An asparagine sits in the middle of a mostly helical site on Streptomyces chorismate mutase, with leucines beside it and charged residues farther out. The starting minibinder faced this site with its second and third helices. All structures and binding outcomes here were predicted by computation, and none came from an assay.

Target: MSAALDVAAPVTQAPQPVPASAGEQEVRARLAELDGQIITMVLRRAELARYDQSSRRLSGLPASELAWENAVLGRYADALGRQGADIGRALLTLSRLPPPYPSAGRGPSRAE

Starting binder: SVNLSEEEKEVLREFGRLAERSPSARAGFEWLLERAREQGLTDQETAEELVENARIFLRAAAQ

Backbone model:
């Protein structure tokens, strides 16, 4: 009696195949997930970059250095080609520390 | 004034030819000049970074 549980994978036929539009929706969902991961990494990079710039500003240094920025562009271009340089430039621009804003408009040191 | 080697000058000439046909390279050049002004770089420092940036784009274009 009973040994039947050994039977290999059920030979039950799978449910009906999903329509092609459902497959497209699944691919789009996976792309959206990847985009979410990319966005998260961009935001984390921007936070760290702004922290570094703020720390340098407090130490009397320029917030960022162009030689370092060129190195970032080179890293992205070497990995991704020409569009990598565009991506790197956008990341650097997005992560730029805003200028300090005194409450009264002009720079903090002088007024008319 | 700016002092660049003959090799560095040739890099910039080659980049100039690339920039005529590449909006990305031209945008990168303009971005770099803006960053150099914002950072208060001298003309010499700016030229040196322009050469390095030009190398980046030329290297990428060779792929």
């Amino acid at each position: 009696m009973s040994a039947a549980l050994d039977v290999a994978a059920p030979v039950t036929q799978a449910p009906q195949p999903v329509p092609a539009s459902a497959g497209e929706q699944e691919v789009r969902a996976r792309l959206a997930e990847l985009d979410g991961q990319i966005i998260t990494m961009v935001l984390r990079r921007a936070e760290l970059a702004r922290y570094d710039q703020s720390s340098r500003r407090l130490s009397g240094l320029p917030a960022s250095e162009l030689a370092w920025e060129n190195a970032v562009l080179g890293r992205y271009a070497d990995a991704l080609g020409r569009q990598g340089a565009d991506i790197g430039r956008a990341l650097l621009t997005l992560s730029r520390l805003p200028p300090p804003y005194p409450s009264a408009g002009r720079g903090p040191s002088r007024a008319e | 004034s700016v002092n660049l080697s003959e090799e560095e000058k040739e890099v910039l000439r080659e980049f100039g030819r690339l920039a005529e046909r590449s909006p990305s390279a031209r945008a990168g050049f303009e971005w770099l000049l803006e960053r150099a002004r914002e950072q208060g770089l001298t003309d010499q420092e700016t030229a040196e970074e322009l050469v390095e940036n030009a190398r980046i784009f030329l290297r990428a274009a060779a792929q």

Every change was made to the binder, and each mutant was built on the running best and compared with it.

## N53D

Binder N53, on helix 3, hydrogen-bonded to that central asparagine, target N70. N53D was likely a major setback. The mutant could not be placed reliably on the target. Aspartate keeps the shape but loses the amide's hydrogen-bond donor and adds a charge, and either might have hurt.

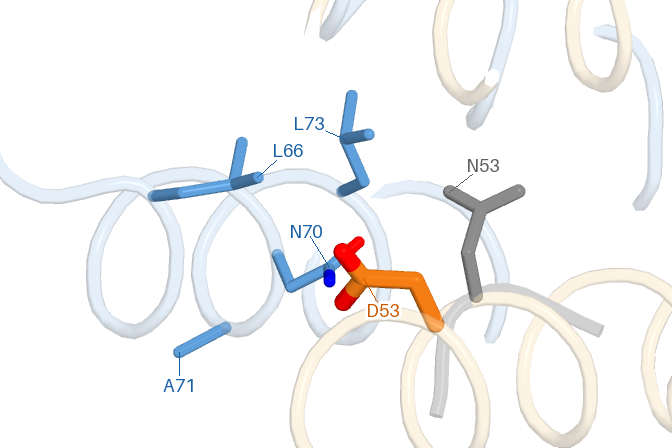
N53D laid onto the earlier design's pose near target L66, N70, A71 and L73, with the old side chain gray, the new one orange and target residues blue. These views use one predicted model apiece and draw its polar contacts as dashes; the discussion ignores those that don't recur across predictions.

## R35M

Binder R35, on helix 2, formed a salt bridge with target E69 and lay against the like-charged R96. The short version for R35M: likely worse binding. Methionine still touched R96, and binder W31 and Q39 picked up contacts with target L73 and S64. These apparently did not make up for putting a nonpolar side chain between charged neighbors.

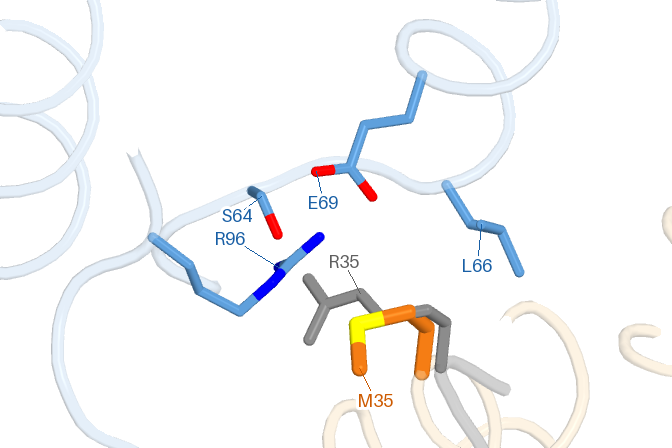
R35M with target S64, L66, E69 and R96.

## L32T, Q39A and I56A

Binder L32 rested on target L66, Q39 contacted E65, L66 and E69, and I56 covered N70, L73 and G74. Predicted binding deteriorated sharply versus the running best. No dependable complex emerged. Shrinking all three probably stripped away too much contact surface, though no single change could be blamed.

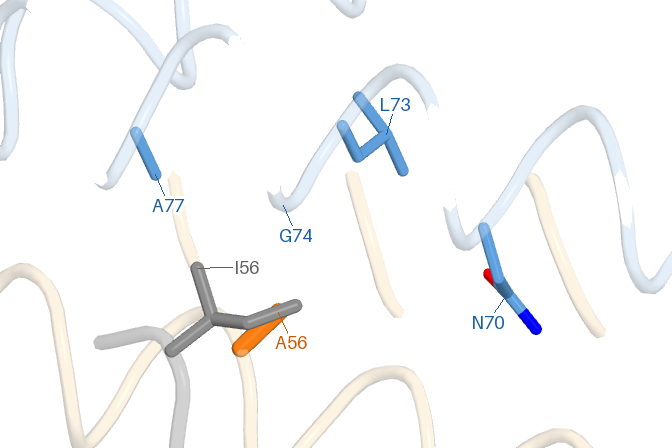
I56A with target N70, L73, G74 and A77.

## I56L

This mutant changed only I56, the helix 3 residue over target N70, L73 and G74. I56L was likely a setback. Its binding position was uncertain. Leucine is just as large and nonpolar, which suggests that isoleucine's branching pattern mattered.

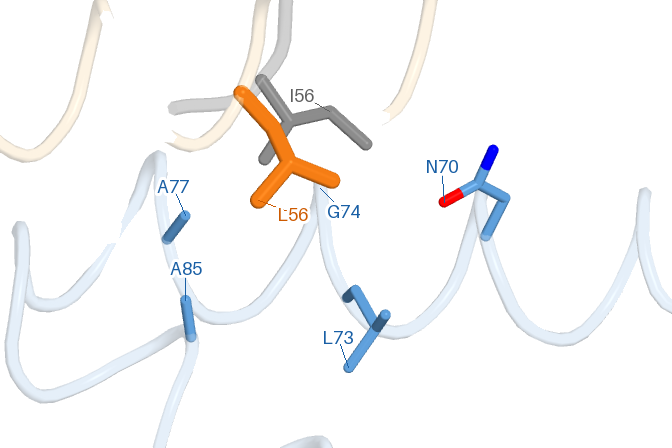
I56L with target N70, L73, G74, A77 and A85.

## E49Q

Binder E49, on helix 3, lay against target L66 and A67 and hydrogen-bonded to N70 through both side chain and backbone. The short version for E49Q: likely better binding. Glutamine made the same contacts, so they did not explain the gain. A neutral amide may be easier to bury on a helix that already carries the acidic E65 and E69. E49Q was carried forward.

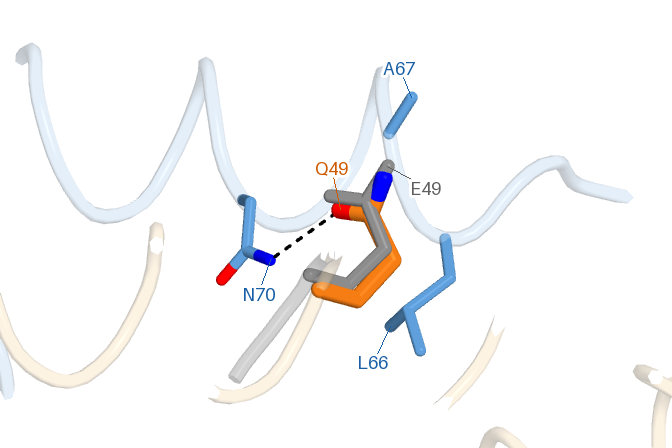
E49Q with target L66, A67 and N70.

## S22D

Binder S22 sat in a loop and made no lasting contact with the target. With S22D, predicted binding held steady versus the running best. Aspartate formed a salt bridge with target R82, but an exposed ion pair may gain little over contact with water. S22 was retained.

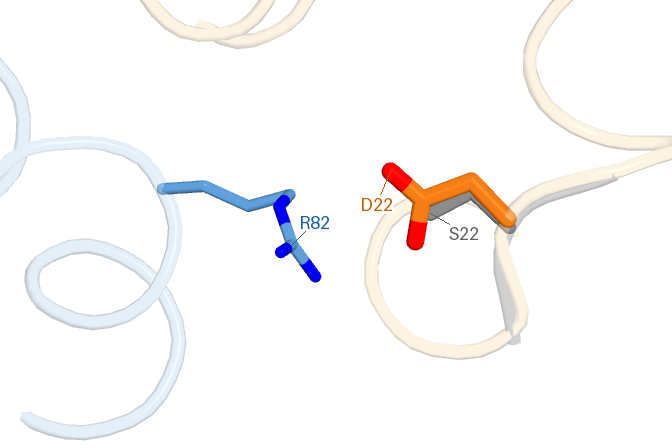
S22D with target R82.

## R59L, A61I and Q63E

Near the binder's C-terminus, R59 paired with target D78, A61 grazed R82, and Q63 brushed A77, D78 and G81. This combination was likely a setback. I61 settled against R82, but L59 and E63 made no consistent contact. Losing the salt bridge and adding an acid near D78 were both plausible causes.

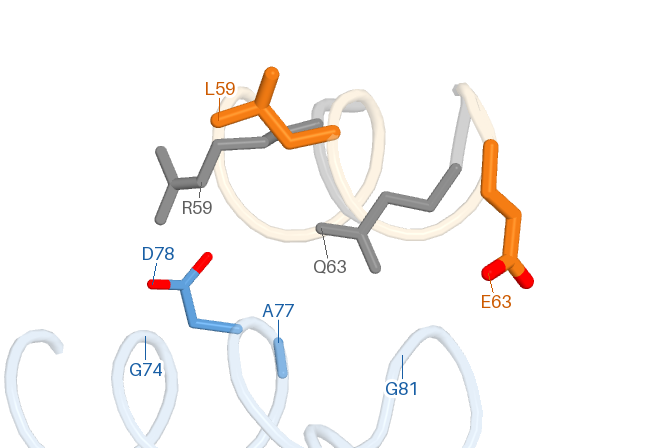
Q63E and R59L with target G74, A77, D78 and G81.

## A61V

Binder A61, at the end of helix 3, only just reached target R82. The short version for A61V: likely no change. Valine made fuller contact with R82, but extra bulk at this edge seemed to count for little, and A61 stayed.

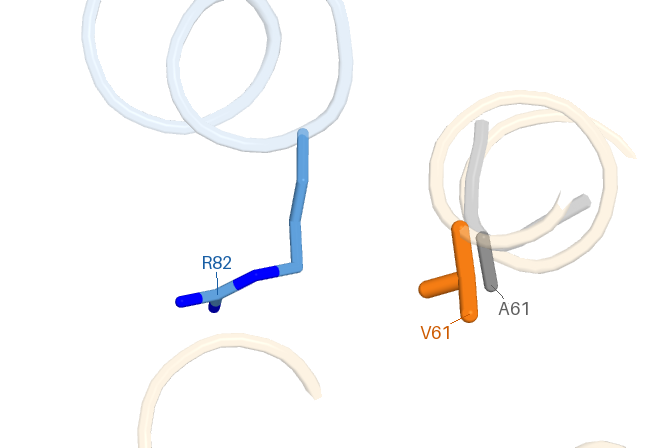
A61V with target R82.

## Q49N, N53Q and I56M

Binder Q49 and N53 hydrogen-bonded to target N70, and I56 lay against it. With all three changed, modelled binding deteriorated versus the running best. The complex was too uncertain to read. Each change preserved chemical character but altered reach or shape, hinting that the fit around N70 depended on geometry.

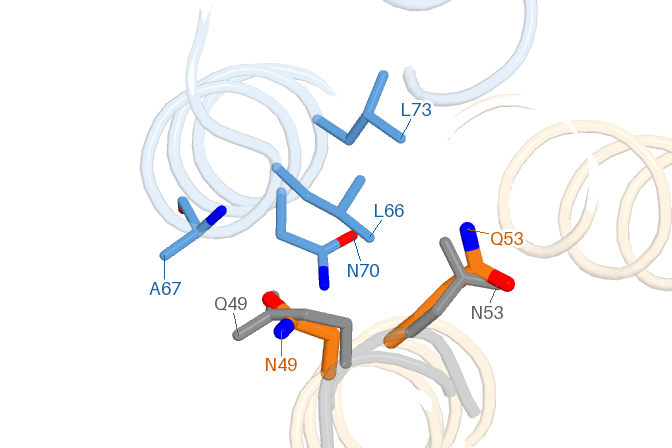
Q49N and N53Q with target L66, A67, N70 and L73.

## F57Y

Binder F57, on helix 3, rested against target A85. F57Y was likely an improvement. Tyrosine kept that contact and hydrogen-bonded to R89, while binder R35 gained a hydrogen bond to target S64. The added hydroxyl probably suited a spot where a small nonpolar residue borders an arginine. F57Y joined the running best.

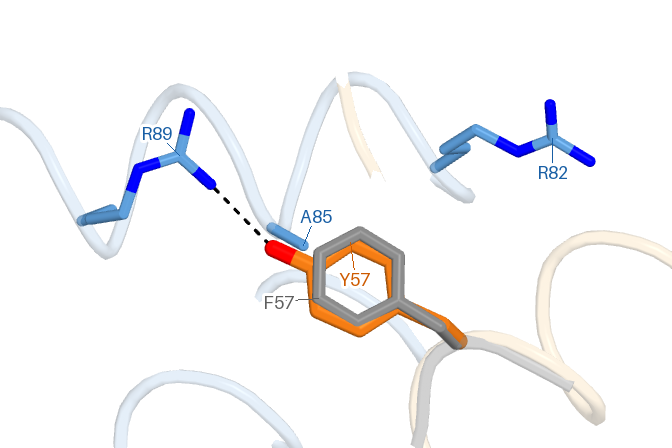
F57Y with target R82, A85 and R89.

## A27L, R35N and I56L

Binder A27 skimmed target R89, R35 engaged S64, E69 and R96, and I56 covered N70, L73 and G74. The short version for this mutant: likely much worse binding. L27 still hardly reached R89, N35 had only a hydrogen bond to R96, and L56 lost N70. Binder W31 also lost target L66 and L73, and Q39 its hydrogen bond to E69. I56L had been unfavorable alone and may have contributed.

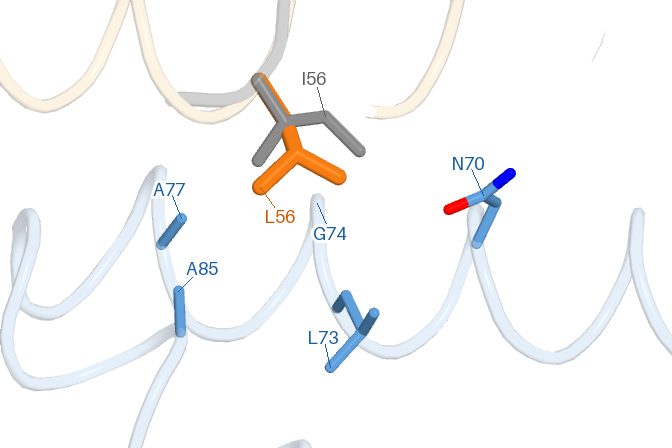
I56L with target N70, L73, G74, A77 and A85.

## S22T, L32V and A36L

Binder S22 lightly touched target R82, L32 lay against L66, and A36 grazed L66. Computed binding fell far below that of the running best. No trustworthy placement was found. Shortening one side chain and enlarging another beside L66 might have spoiled the fit, but the changes were not separated.

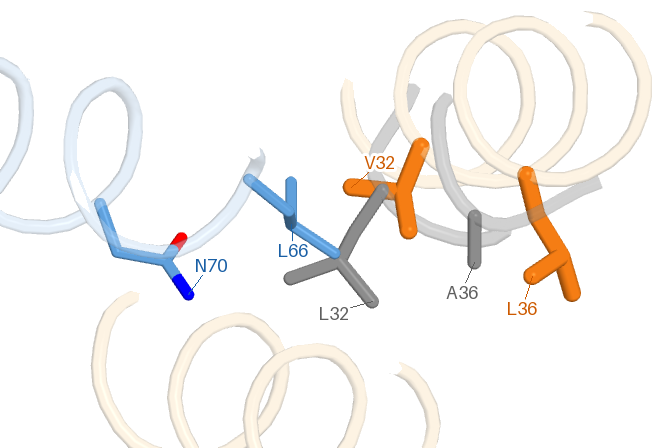
L32V and A36L with target L66 and N70.

## N53D with Q49 and Y57

Binder N53 still hydrogen-bonded to target N70 in the updated design. N53D was likely a large setback here too. Aspartate only brushed N70 and L73, and binder R35 lost its bond to target S64. The missing N70 hydrogen bond supported the idea that this position needed a neutral amide.

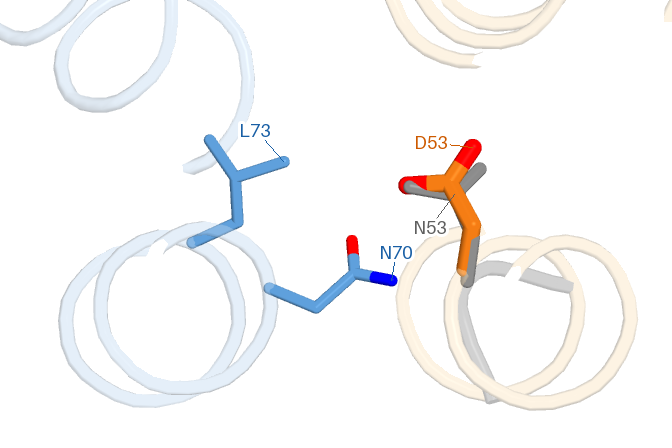
N53D with target N70 and L73.

## S24Q, R35H and A36L

On binder helix 2, S24 hydrogen-bonded to target D86, R35 engaged S64, E69 and R96, and A36 just reached L66. The short version for this trio: likely far weaker binding. With no reliable model of the complex, the cause stayed unclear. Crowding by A36L was one candidate, since it also appeared in an earlier poor mutant.

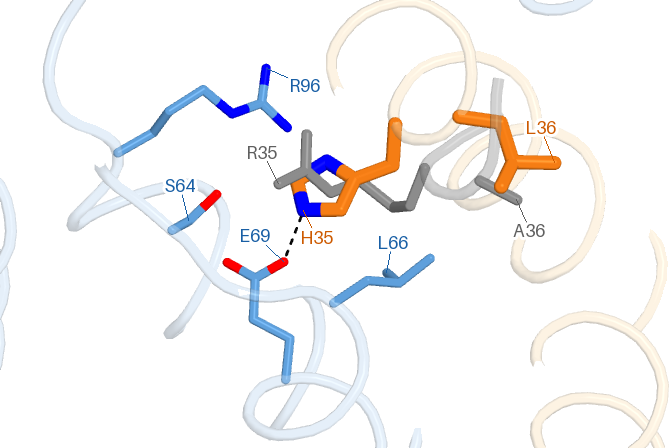
R35H and A36L with target S64, L66, E69 and R96.

## Q39Y, T42S and E52V

Binder Q39 lay against target E65 and L66 and hydrogen-bonded to E69 and the backbone of S64 and L66. T42, in a loop, had no regular partner, and E52 grazed N70. Predicted binding improved over the running best.

Y39 gave up the backbone bonds but spread across P62, E65, L66 and E69, still hydrogen-bonding to E69. V52 nestled against N70, while S42 stayed clear of the target. Binder L41 gained target P62 and A63, and E45 gained A63, although the W31 bond to T93 and the R35 bond to S64 disappeared. Broader packing and one less acid near N70 may both have helped. All three changes were kept, with none individually credited.

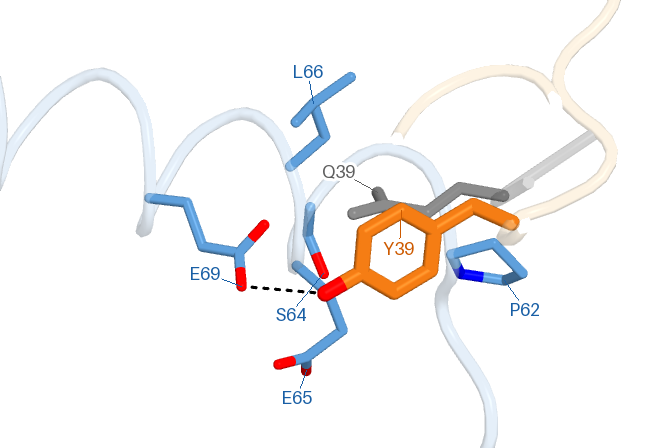
Q39Y with target P62, S64, E65, L66 and E69.

## R35S

Binder R35 still paired with target E69 and lay alongside R96. R35S was likely a wash. Serine touched L66 and hydrogen-bonded to R96. That bond, which methionine could not offer, and relief from charge repulsion may have offset the lost salt bridge, though the background had also changed since R35M. R35 stayed.

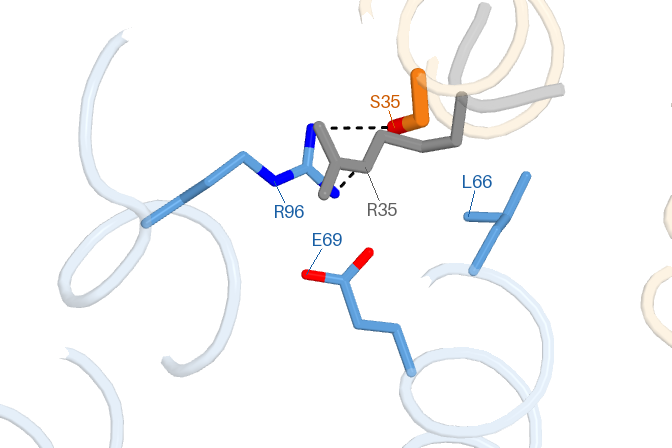
R35S with target L66, E69 and R96.

## I56T

Binder I56 continued to cover target N70, L73 and G74. The short version for I56T: likely worse binding. Threonine only skimmed L73, G74 and A77, and binder L32 lost target L66. It branches like isoleucine but was probably too small and polar to fill the space left by the target's glycine.

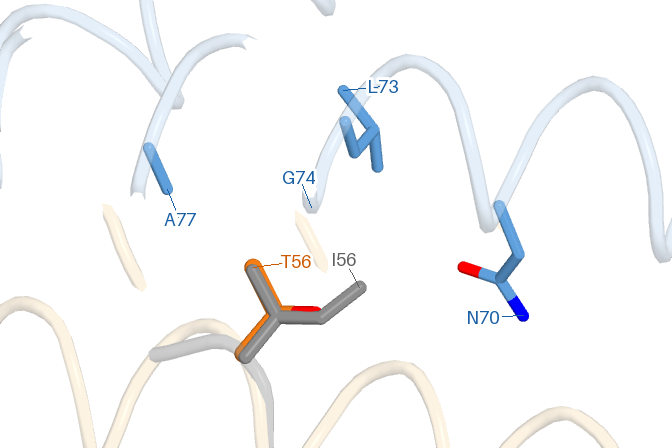
I56T with target N70, L73, G74 and A77.

## L32R

Binder L32, on helix 2, rested against target L66. With L32R, predicted binding deteriorated greatly versus the running best. Arginine formed a salt bridge with E69, hydrogen-bonded to N70 and touched L73. However, it left L66, binder W31 lost target L66 and E69, and Y39 lost its hydrogen bond to E69. The long, charged side chain apparently disrupted more than it added.

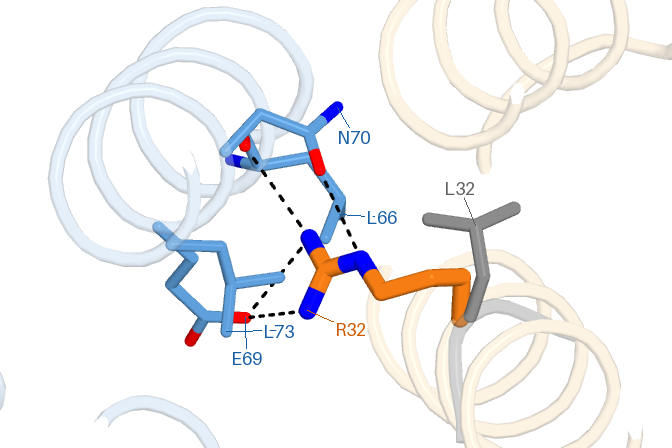
L32R with target L66, E69, N70 and L73.

## What the target wants

The best design overall carried Q39Y, T42S, E49Q, E52V and F57Y. It was predicted to bind far better than the start, with a confidently modelled interface.

Final binder: SVNLSEEEKEVLREFGRLAERSPSARAGFEWLLERAREYGLSDQETAEQLVVNARIYLRAAAQ

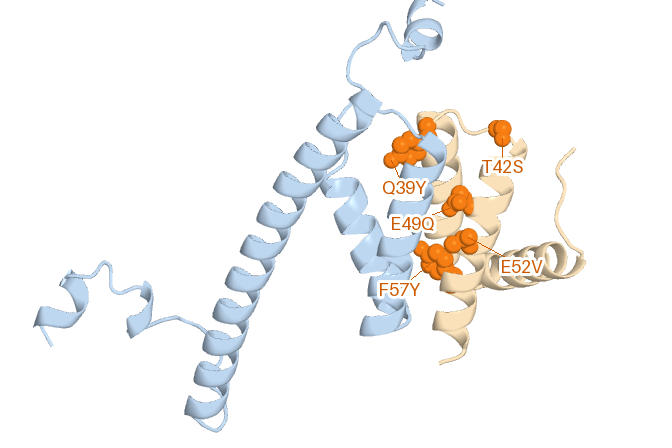
The whole final complex, with the target pale blue, the binder pale orange and side chains that differ from the start as orange spheres.

The predictions favored uncharged binder residues around target N70: amides at 49 and 53 for hydrogen bonding, with V52 alongside. At 56 they favored isoleucine over leucine or threonine to cover L73 and G74. Target L66 was surrounded by binder W31, L32, Y39 and L41, with W31 also reaching L73, R89 and L92, although tryptophan itself was never varied. Tyrosine suited 57, beside target A85, but its hydrogen bond to R89 was absent from the final model.

At the edges, binder S24, E38 and R59 paired with target D86, R96 and D78. Position 35 accommodated arginine or serine, whereas methionine fared worse. A new salt bridge at 22 or more bulk at 61 brought no predicted gain. Above all, the predictions argued against acids at 49 and 53 and against arginine at 32, where new polar contacts came at the expense of packing around L66.